The target was the ribosome assembly RNA-binding protein YhbY from Legionellales.

Target sequence: MNKEQLLQLKKNAHHLKPVILIGQKGLSDAVMNETDVALNAHECIKVKVSGCERDERPMIINTLCESLNATLIDTIGHIAVIYRKNDKKSR

Starting minibinder sequence: MIEELARETGYPERMLRVKKRLYMRSFRRLIREYVREHGVSEEDIDAEAFAEFALRQYVRRYGPRFARSYPAKRRILARFYKAYRAQ

Structure prediction before any mutation:
């Protein structure tokens, strides 16, 4: 991803609503599945992380991104913006 | 193990269950990295040495704030590793 693409994703992310909430149950299978579905549908999404220790928040987000092959675009407080390009497999 | 860790560390049991799930997701990868870096068999990895290694990797990847409560996290990781290997 080049710098122009990154800046455009960050600019567009300002208008996104959080679609995934990671609560006190952490990275459950349900959260992982919901995030995967959301990335397939929207490519760029907001994830709100609550219910965990502040120092573990980066680990939670990084683990989510690694598991789903997503890229962390930006962090705004408790909200992470993540991106995964959805390559076409069918028409 | 969760009850004992709660008494030893002061963390609530529910928080330790979440930490266990979170930390153990990376254990297979960390074990492979440990083996590669130290040239030992998985069977020979000392739990305390693994915990220290894992914490260094977490700090490198997630930042220096992860080192807060380092003694407690080291204890938790060593115990989680022992449980991981016993299964």
């Amino acid at each position: 991803m080049n710098k122009e693409q990154l800046l455009q994703l960050k600019k567009n992310a300002h208008h996104l609503k959080p679609v995934i909430l990671i609560g006190q149950k952490g990275l459950s299978d349900a959260v992982m599945n919901e995030t995967d579905v959301a990335l397939n549908a929207h490519e760029c999404i907001k994830v709100k992380v609550s219910g965990c220790e502040r120092d573990e928040r980066p680990m939670i987000i990084n683990t989510l991104c690694e598991s789903l092959n997503a890229t962390l675009i930006d962090t705004i407080g408790h909200i992470a913006v993540i991106y995964r390009k959805n390559d076409k497999k069918s028409r | 193990m969760i009850e004992e860790l709660a008494r030893e560390t002061g963390y609530p049991e529910r928080m330790l269950r979440v930490k266990k799930r979170l930390y153990m997701r990376s254990f297979r990868r960390l074990i492979r990295e440990y083996v590669r870096e130290h040239g030992v068999s998985e069977e020979d990895i000392d739990a305390e040495a693994f915990a220290e290694f894992a914490l260094r990797q977490y700090v490198r990847r997630y930042g220096p704030r992860f080192a807060r409560s380092y003694p407690a996290k080291r204890r938790i990781l060593a115990r989680f590793y022992k449980a991981y290997r016993a299964q």

All structures and changes in binding described here came from prediction, not experiment.

In round 1, the binder mutations Tyr11Phe, Tyr23Phe and Arg65Phe gave much lower predicted affinity than the starting design, which served as the reference. They removed the Tyr11 hydroxyl near target Glu53, the Tyr23 hydrogen bond to target Glu56, and a positive charge near target Arg54. The variant could not be placed reliably, and no single mutation could be blamed.

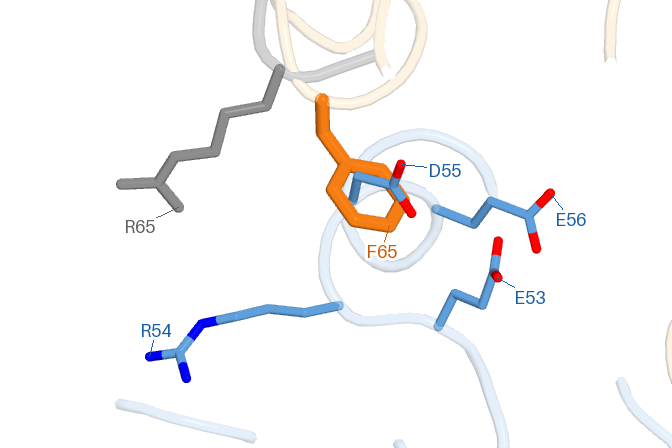
Arg65Phe, overlaid on the reference pose, with the old side chain gray, the new one orange, and target Glu53, Arg54, Asp55 and Glu56 blue. These views use one predicted model apiece and draw its polar contacts as dashes; the description keeps to bonds found in a majority of the models.

Round 2 tested Arg65Asn alone, which was predicted to be severely damaging. Arg65, in binder helix 4, lay close to target Arg54, so its removal might have relieved repulsion, yet the binding mode became uncertain. That contact did not explain the loss; possibly the arginine complemented the acidic surface around Arg54.

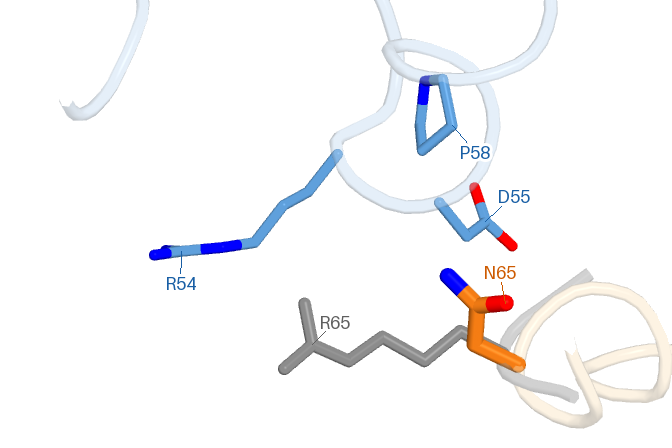
Arg65Asn, overlaid on the reference pose, beside target Arg54, Asp55 and Pro58.

The calculation strongly disfavored Arg14Leu, Arg21Gln and Phe66Tyr in round 3. In the reference, Arg14 grazed target Gln24, Arg21 hydrogen-bonded to the backbone of target Lys25, and Phe66 rested on target Met59. Without a dependable model of the variant, their contributions remained unresolved.

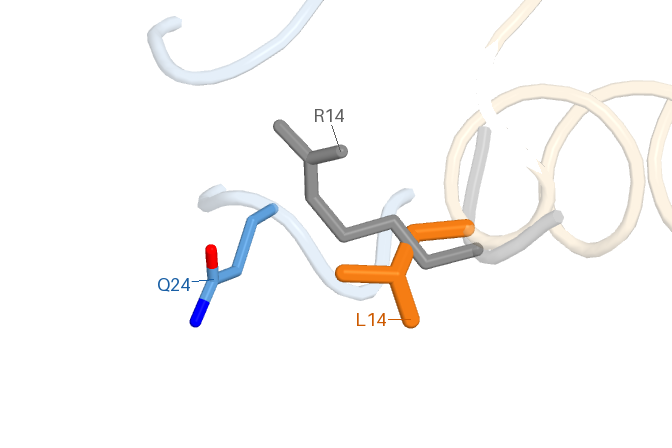
Arg14Leu, overlaid on the reference pose, near target Gln24.

Arg25Tyr, in round 4, was predicted to be advantageous. From binder helix 2, Arg25 had only brushed target Leu27, Met32, Thr63 and Ser67, whereas tyrosine packed against Met32 and Thr63. An aromatic ring probably suited this partly nonpolar patch better than a flexible, charged chain. Binder Tyr62 also gained a hydrogen bond to target Asn62, and the variant became the reference.

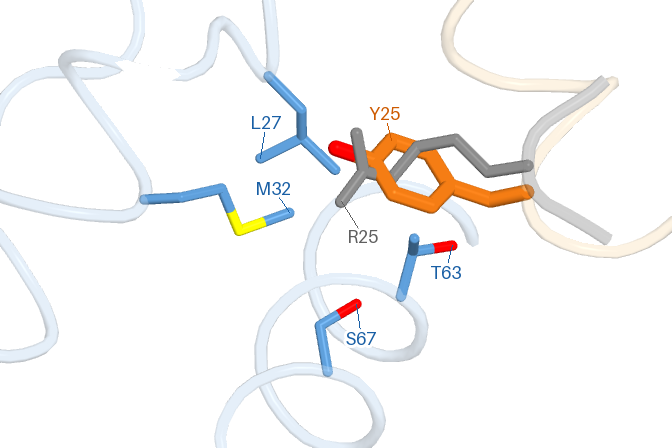
Arg25Tyr among target Leu27, Met32, Thr63 and Ser67.

Round 5 combined Tyr23Ile, Arg61Leu and Arg65Asn, and predicted affinity was far lower. Ile23 lost the hydrogen bond to target Glu56 and scarcely reached Met59. Leu61 gave up a hydrogen bond to target Asn62 and a salt bridge to Glu66, while Asn65 only skimmed target Asp55. Any of these changes could have contributed, although Arg65Asn had already been disfavored alone.

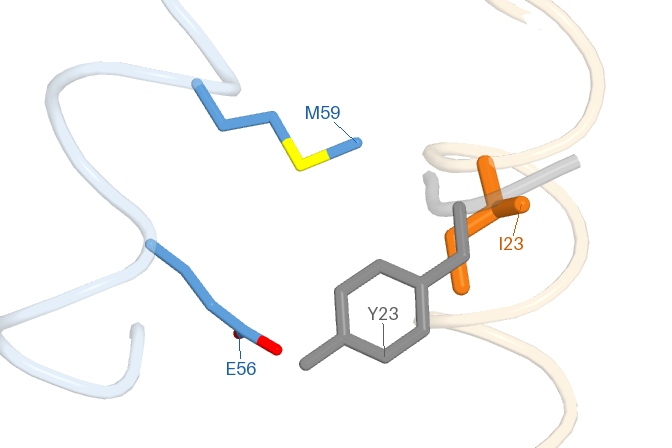
Tyr23Ile facing target Glu56 and Met59.

In round 6, Tyr58Val, Phe66Ile and Lys73Arg were disfavored by the calculation. Val58 contacted target Asp55, Glu56 and Met59, and Arg73 paired with both acids, but Ile66 lost the packing that phenylalanine had made against Glu56 and Met59. The salt bridge from binder Arg61 to target Glu66 also disappeared, as did packing on target Lys25 and Pro58. These losses apparently outweighed the gains.

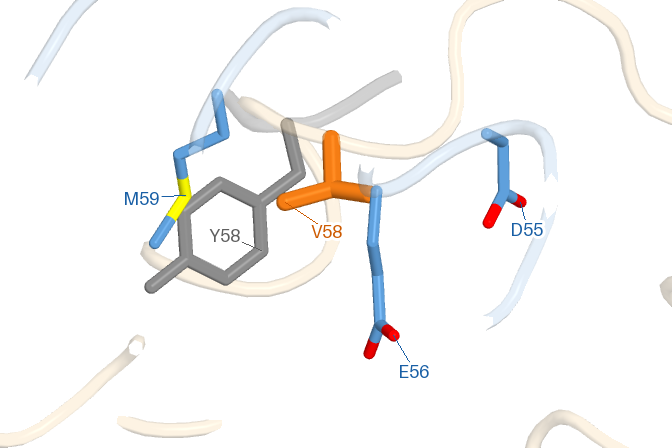
Tyr58Val near target Asp55, Glu56 and Met59, with the reference binder overlaid on the new pose.

Tyr11Arg, Leu22Phe and Phe66Tyr, combined in round 7, were predicted to be highly damaging. Binder Leu22 had nestled against target Glu56, Met59 and Ile60, where a larger ring may have fitted poorly. The new complex was too uncertain to confirm this or to exclude the other mutations.

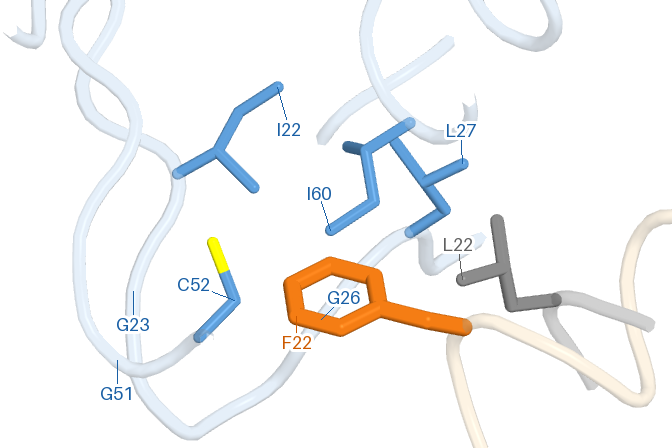
Leu22Phe with target Ile22, Gly26, Leu27, Cys52 and Ile60.

Round 8 isolated Tyr23Phe, which was predicted to be tolerated, with essentially no change. Phenylalanine kept the packing on target Met59 but lost contact with Glu56, while binder Tyr25 gained a hydrogen bond to target Asp29. The Tyr23 hydroxyl therefore seemed dispensable here. The reference was retained.

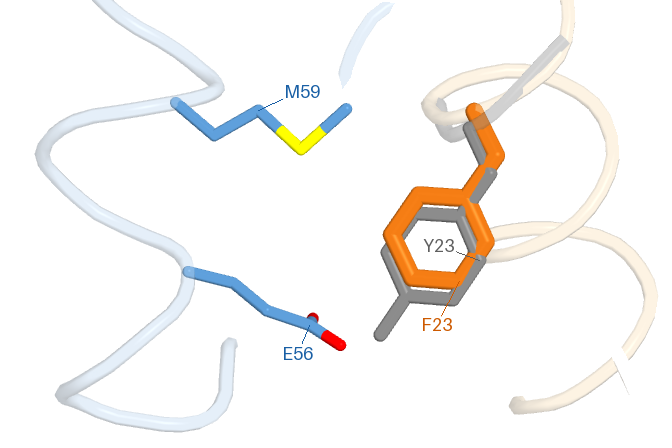
Tyr23Phe beside target Glu56 and Met59.

With Lys19Tyr in round 9, predicted affinity was much lower. Lys19, in binder helix 2, had formed salt bridges with target Glu53 and Glu56. A bulky, neutral ring could not supply that charge pairing, which may explain why no convincing binding mode emerged.

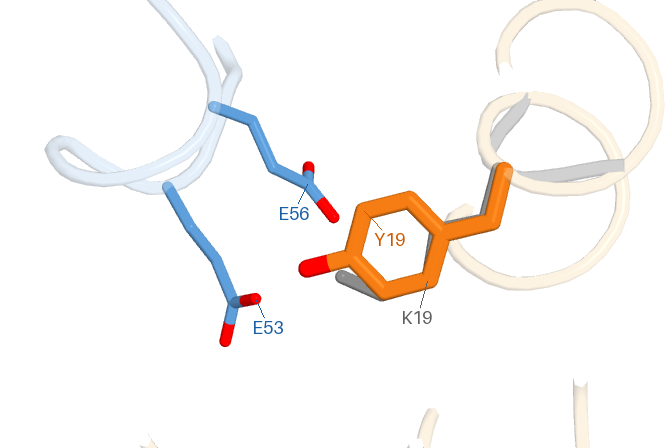
Lys19Tyr, overlaid on the reference pose, near target Glu53 and Glu56.

In round 10, Phe66Tyr alone was predicted to be damaging. The ring, in binder helix 4, stayed on target Met59 but shifted from Glu56 to Asp55, and binder Leu22 also lost its contact with Glu56. The added hydroxyl gained no hydrogen bond to the target and may have been costly to accommodate.

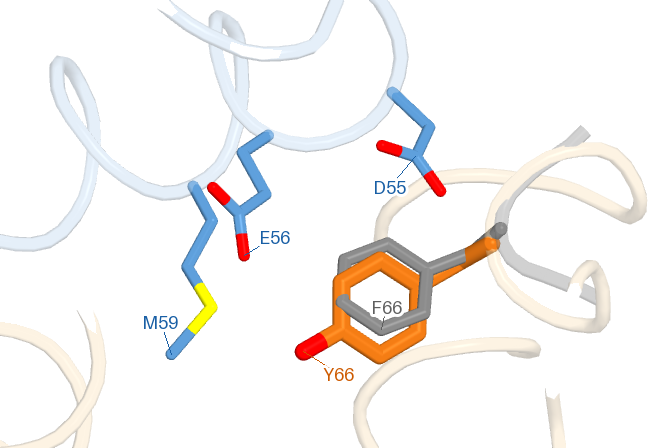
Phe66Tyr with target Asp55, Glu56 and Met59.

Round 11 introduced Arg21Glu, Tyr23Phe and Tyr25Leu, a set strongly disfavored by the calculation. It reversed a charge beside target Ser28 and removed the ring lying on target Met32 and Thr63, leaving the binder's placement doubtful. Because Tyr23Phe had been tolerated alone, the other mutations were the likelier causes.

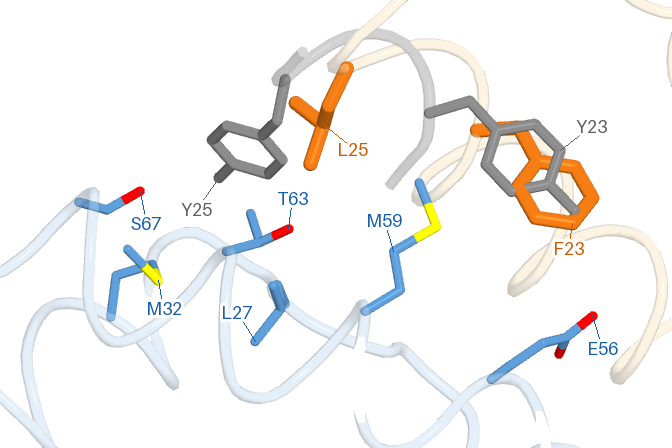
Tyr25Leu and Tyr23Phe with target Leu27, Met32, Glu56, Met59 and Thr63.

Arg14Ser, Leu22Met and Phe66Asp gave far lower predicted affinity in round 12. No trustworthy complex was obtained, but aspartate replaced a ring that had lain against target Glu56 and Met59, plausibly exchanging nonpolar packing for charge repulsion. Disturbing the contacts of binder Leu22 could also have contributed.

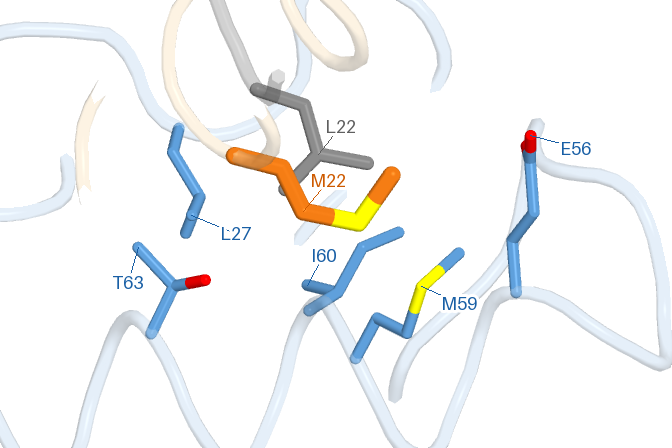
Leu22Met among target Leu27, Glu56, Met59, Ile60 and Thr63.

In round 13, Val18Leu, Leu22Val and Tyr62Ile were predicted to be very damaging. The original side chains had packed, respectively, on target Lys25, on Glu56, Met59 and Ile60, and on Pro58, Met59 and Asn62. All the replacements were hydrophobic, yet the variant lacked a well-defined pose, suggesting that size and shape also mattered.

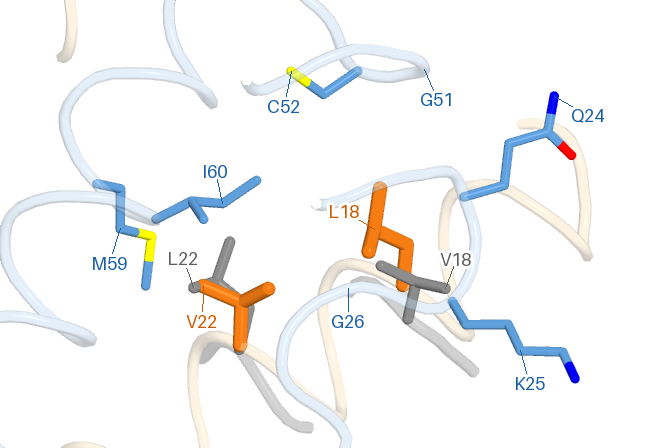
Leu22Val and Val18Leu with target Lys25, Gly26, Cys52, Met59 and Ile60.

Ser26Ile, Tyr58Gln and Tyr62Asp, in round 14, were heavily disfavored by the calculation. Both tyrosines of binder helix 3 had leaned on target Met59, which Ser26 touched only lightly. Stripping this aromatic cover was a plausible cause, though the variant's own contacts could not be established.

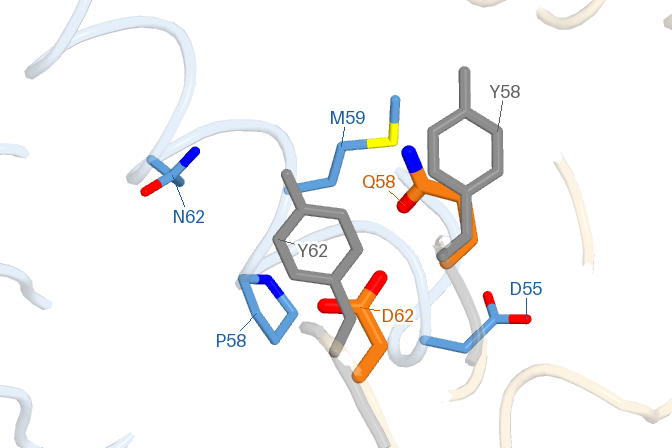
Tyr62Asp and Tyr58Gln, overlaid on the reference pose, with target Asp55, Pro58, Met59 and Asn62.

Round 15 tested Lys19Gln, and predicted affinity was sharply lower. Glutamine still packed against and hydrogen-bonded to target Glu56, but the salt bridges to Glu53 and Glu56 were gone. Together with Lys19Tyr, this suggested that the position needed positive charge, for which a neutral hydrogen-bond donor was a poor substitute.

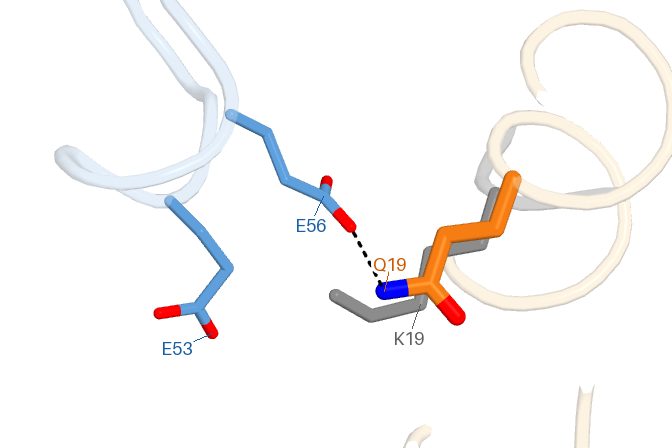
Lys19Gln facing target Glu53 and Glu56.

Round 16 tested Phe66Met, which the calculation favored. Methionine preserved the packing on target Glu56 and Met59, and binder Leu22 gained contact with target Thr63. However, binder Tyr62 lost its hydrogen bond to target Asn62, and binder Lys73 its salt bridge to target Asp55. The contacts did not clearly explain the gain; a flexible nonpolar chain may simply have fitted better. This variant became the reference.

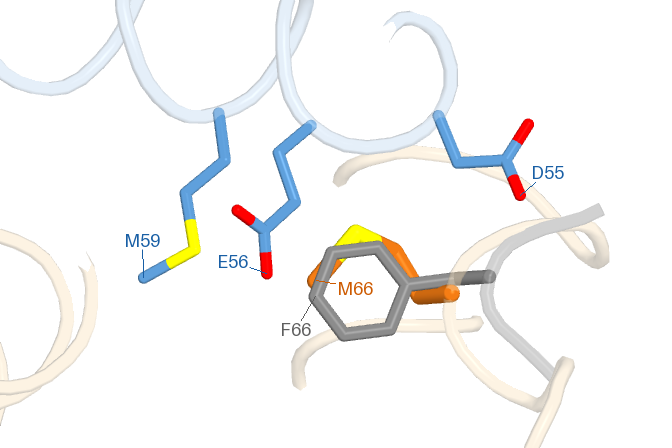
Phe66Met beside target Asp55, Glu56 and Met59.

In round 17, Tyr23Arg was predicted to be severely damaging. Arginine formed a salt bridge with target Glu56 and still lay against Met59, so its own contacts offered no explanation. Elsewhere, binder Val18, Leu22 and Met66 lost packing on target Lys25, Glu56 and Met59, respectively, suggesting a rearrangement that new contacts did not offset.

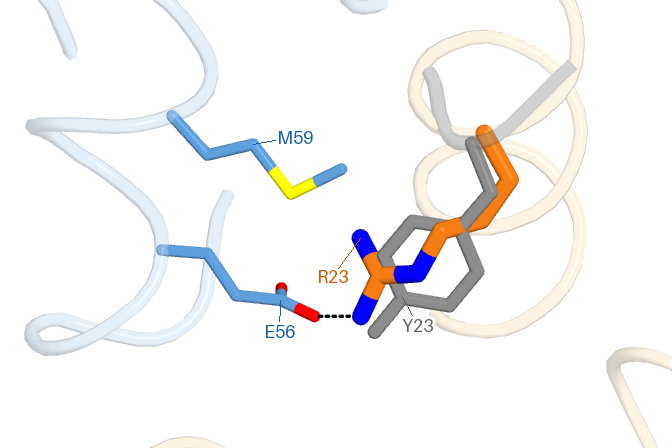
Tyr23Arg with target Glu56 and Met59.

Arg21Asn, Tyr23Arg and Tyr58Glu together gave higher predicted affinity in round 18 and were kept. Asn21 hydrogen-bonded to the backbone of target Lys25, replacing the arginine's contact with target Ser28. Arg23 again paired with target Glu56, and both it and Glu58 packed on target Met59. Binder Tyr11 gained a hydrogen bond to target Glu53, and binder Met15 reached target Cys52. Since Tyr23Arg alone had been disfavored, one or both accompanying mutations evidently compensated, perhaps by easing the crowding of positive charge around binder helix 2.

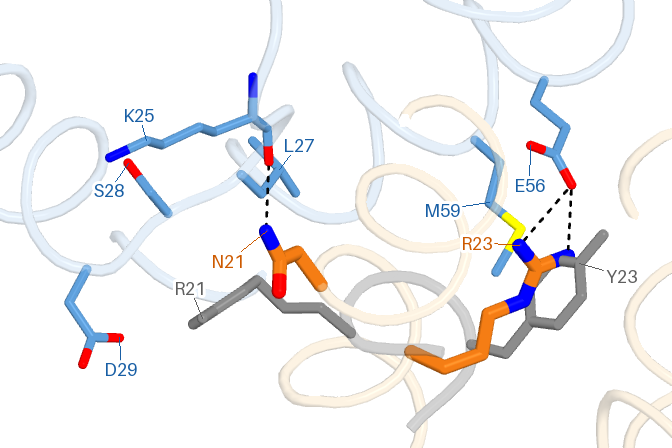
Tyr23Arg and Arg21Asn with target Lys25, Ser28, Glu56 and Met59.

The round 18 variant was the best overall, with far higher predicted affinity than the start and a confidently modelled interface. It carried Arg21Asn, Tyr23Arg, Arg25Tyr, Tyr58Glu and Phe66Met.

Final sequence: MIEELARETGYPERMLRVKKNLRMYSFRRLIREYVREHGVSEEDIDAEAFAEFALRQEVRRYGPRMARSYPAKRRILARFYKAYRAQ

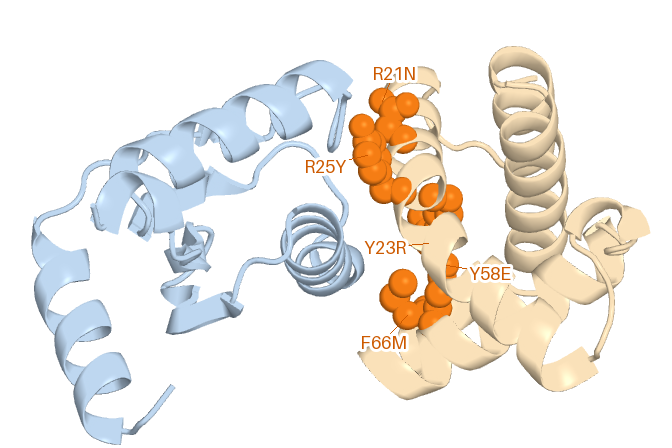
The final complex, with the target pale blue, the binder pale orange and side chains differing from the start as orange spheres.

Overall, the predictions favored a binder that covered the nonpolar surface around target Met59 and met the neighboring acids with positive charge. The clearest preference was for binder Lys19 against target Glu53 and Glu56. Arginine was also favored at binder position 65, which in the final model joined Arg68 in pairing with target Asp55, while binder Arg29 and Arg61 engaged target Glu66. Binder Leu22 and Tyr62 supplied central packing, although neither was mutated alone. The calculation preferred tyrosine at position 25, against target Met32, and methionine over phenylalanine or tyrosine at position 66. Arg23 was favored only in the company of Asn21 and Glu58. The changes predicted to be worth avoiding were neutralizing position 19 or 65, placing a polar group at 66, introducing Arg23 alone, and combinations that reshaped Leu22 or Tyr62.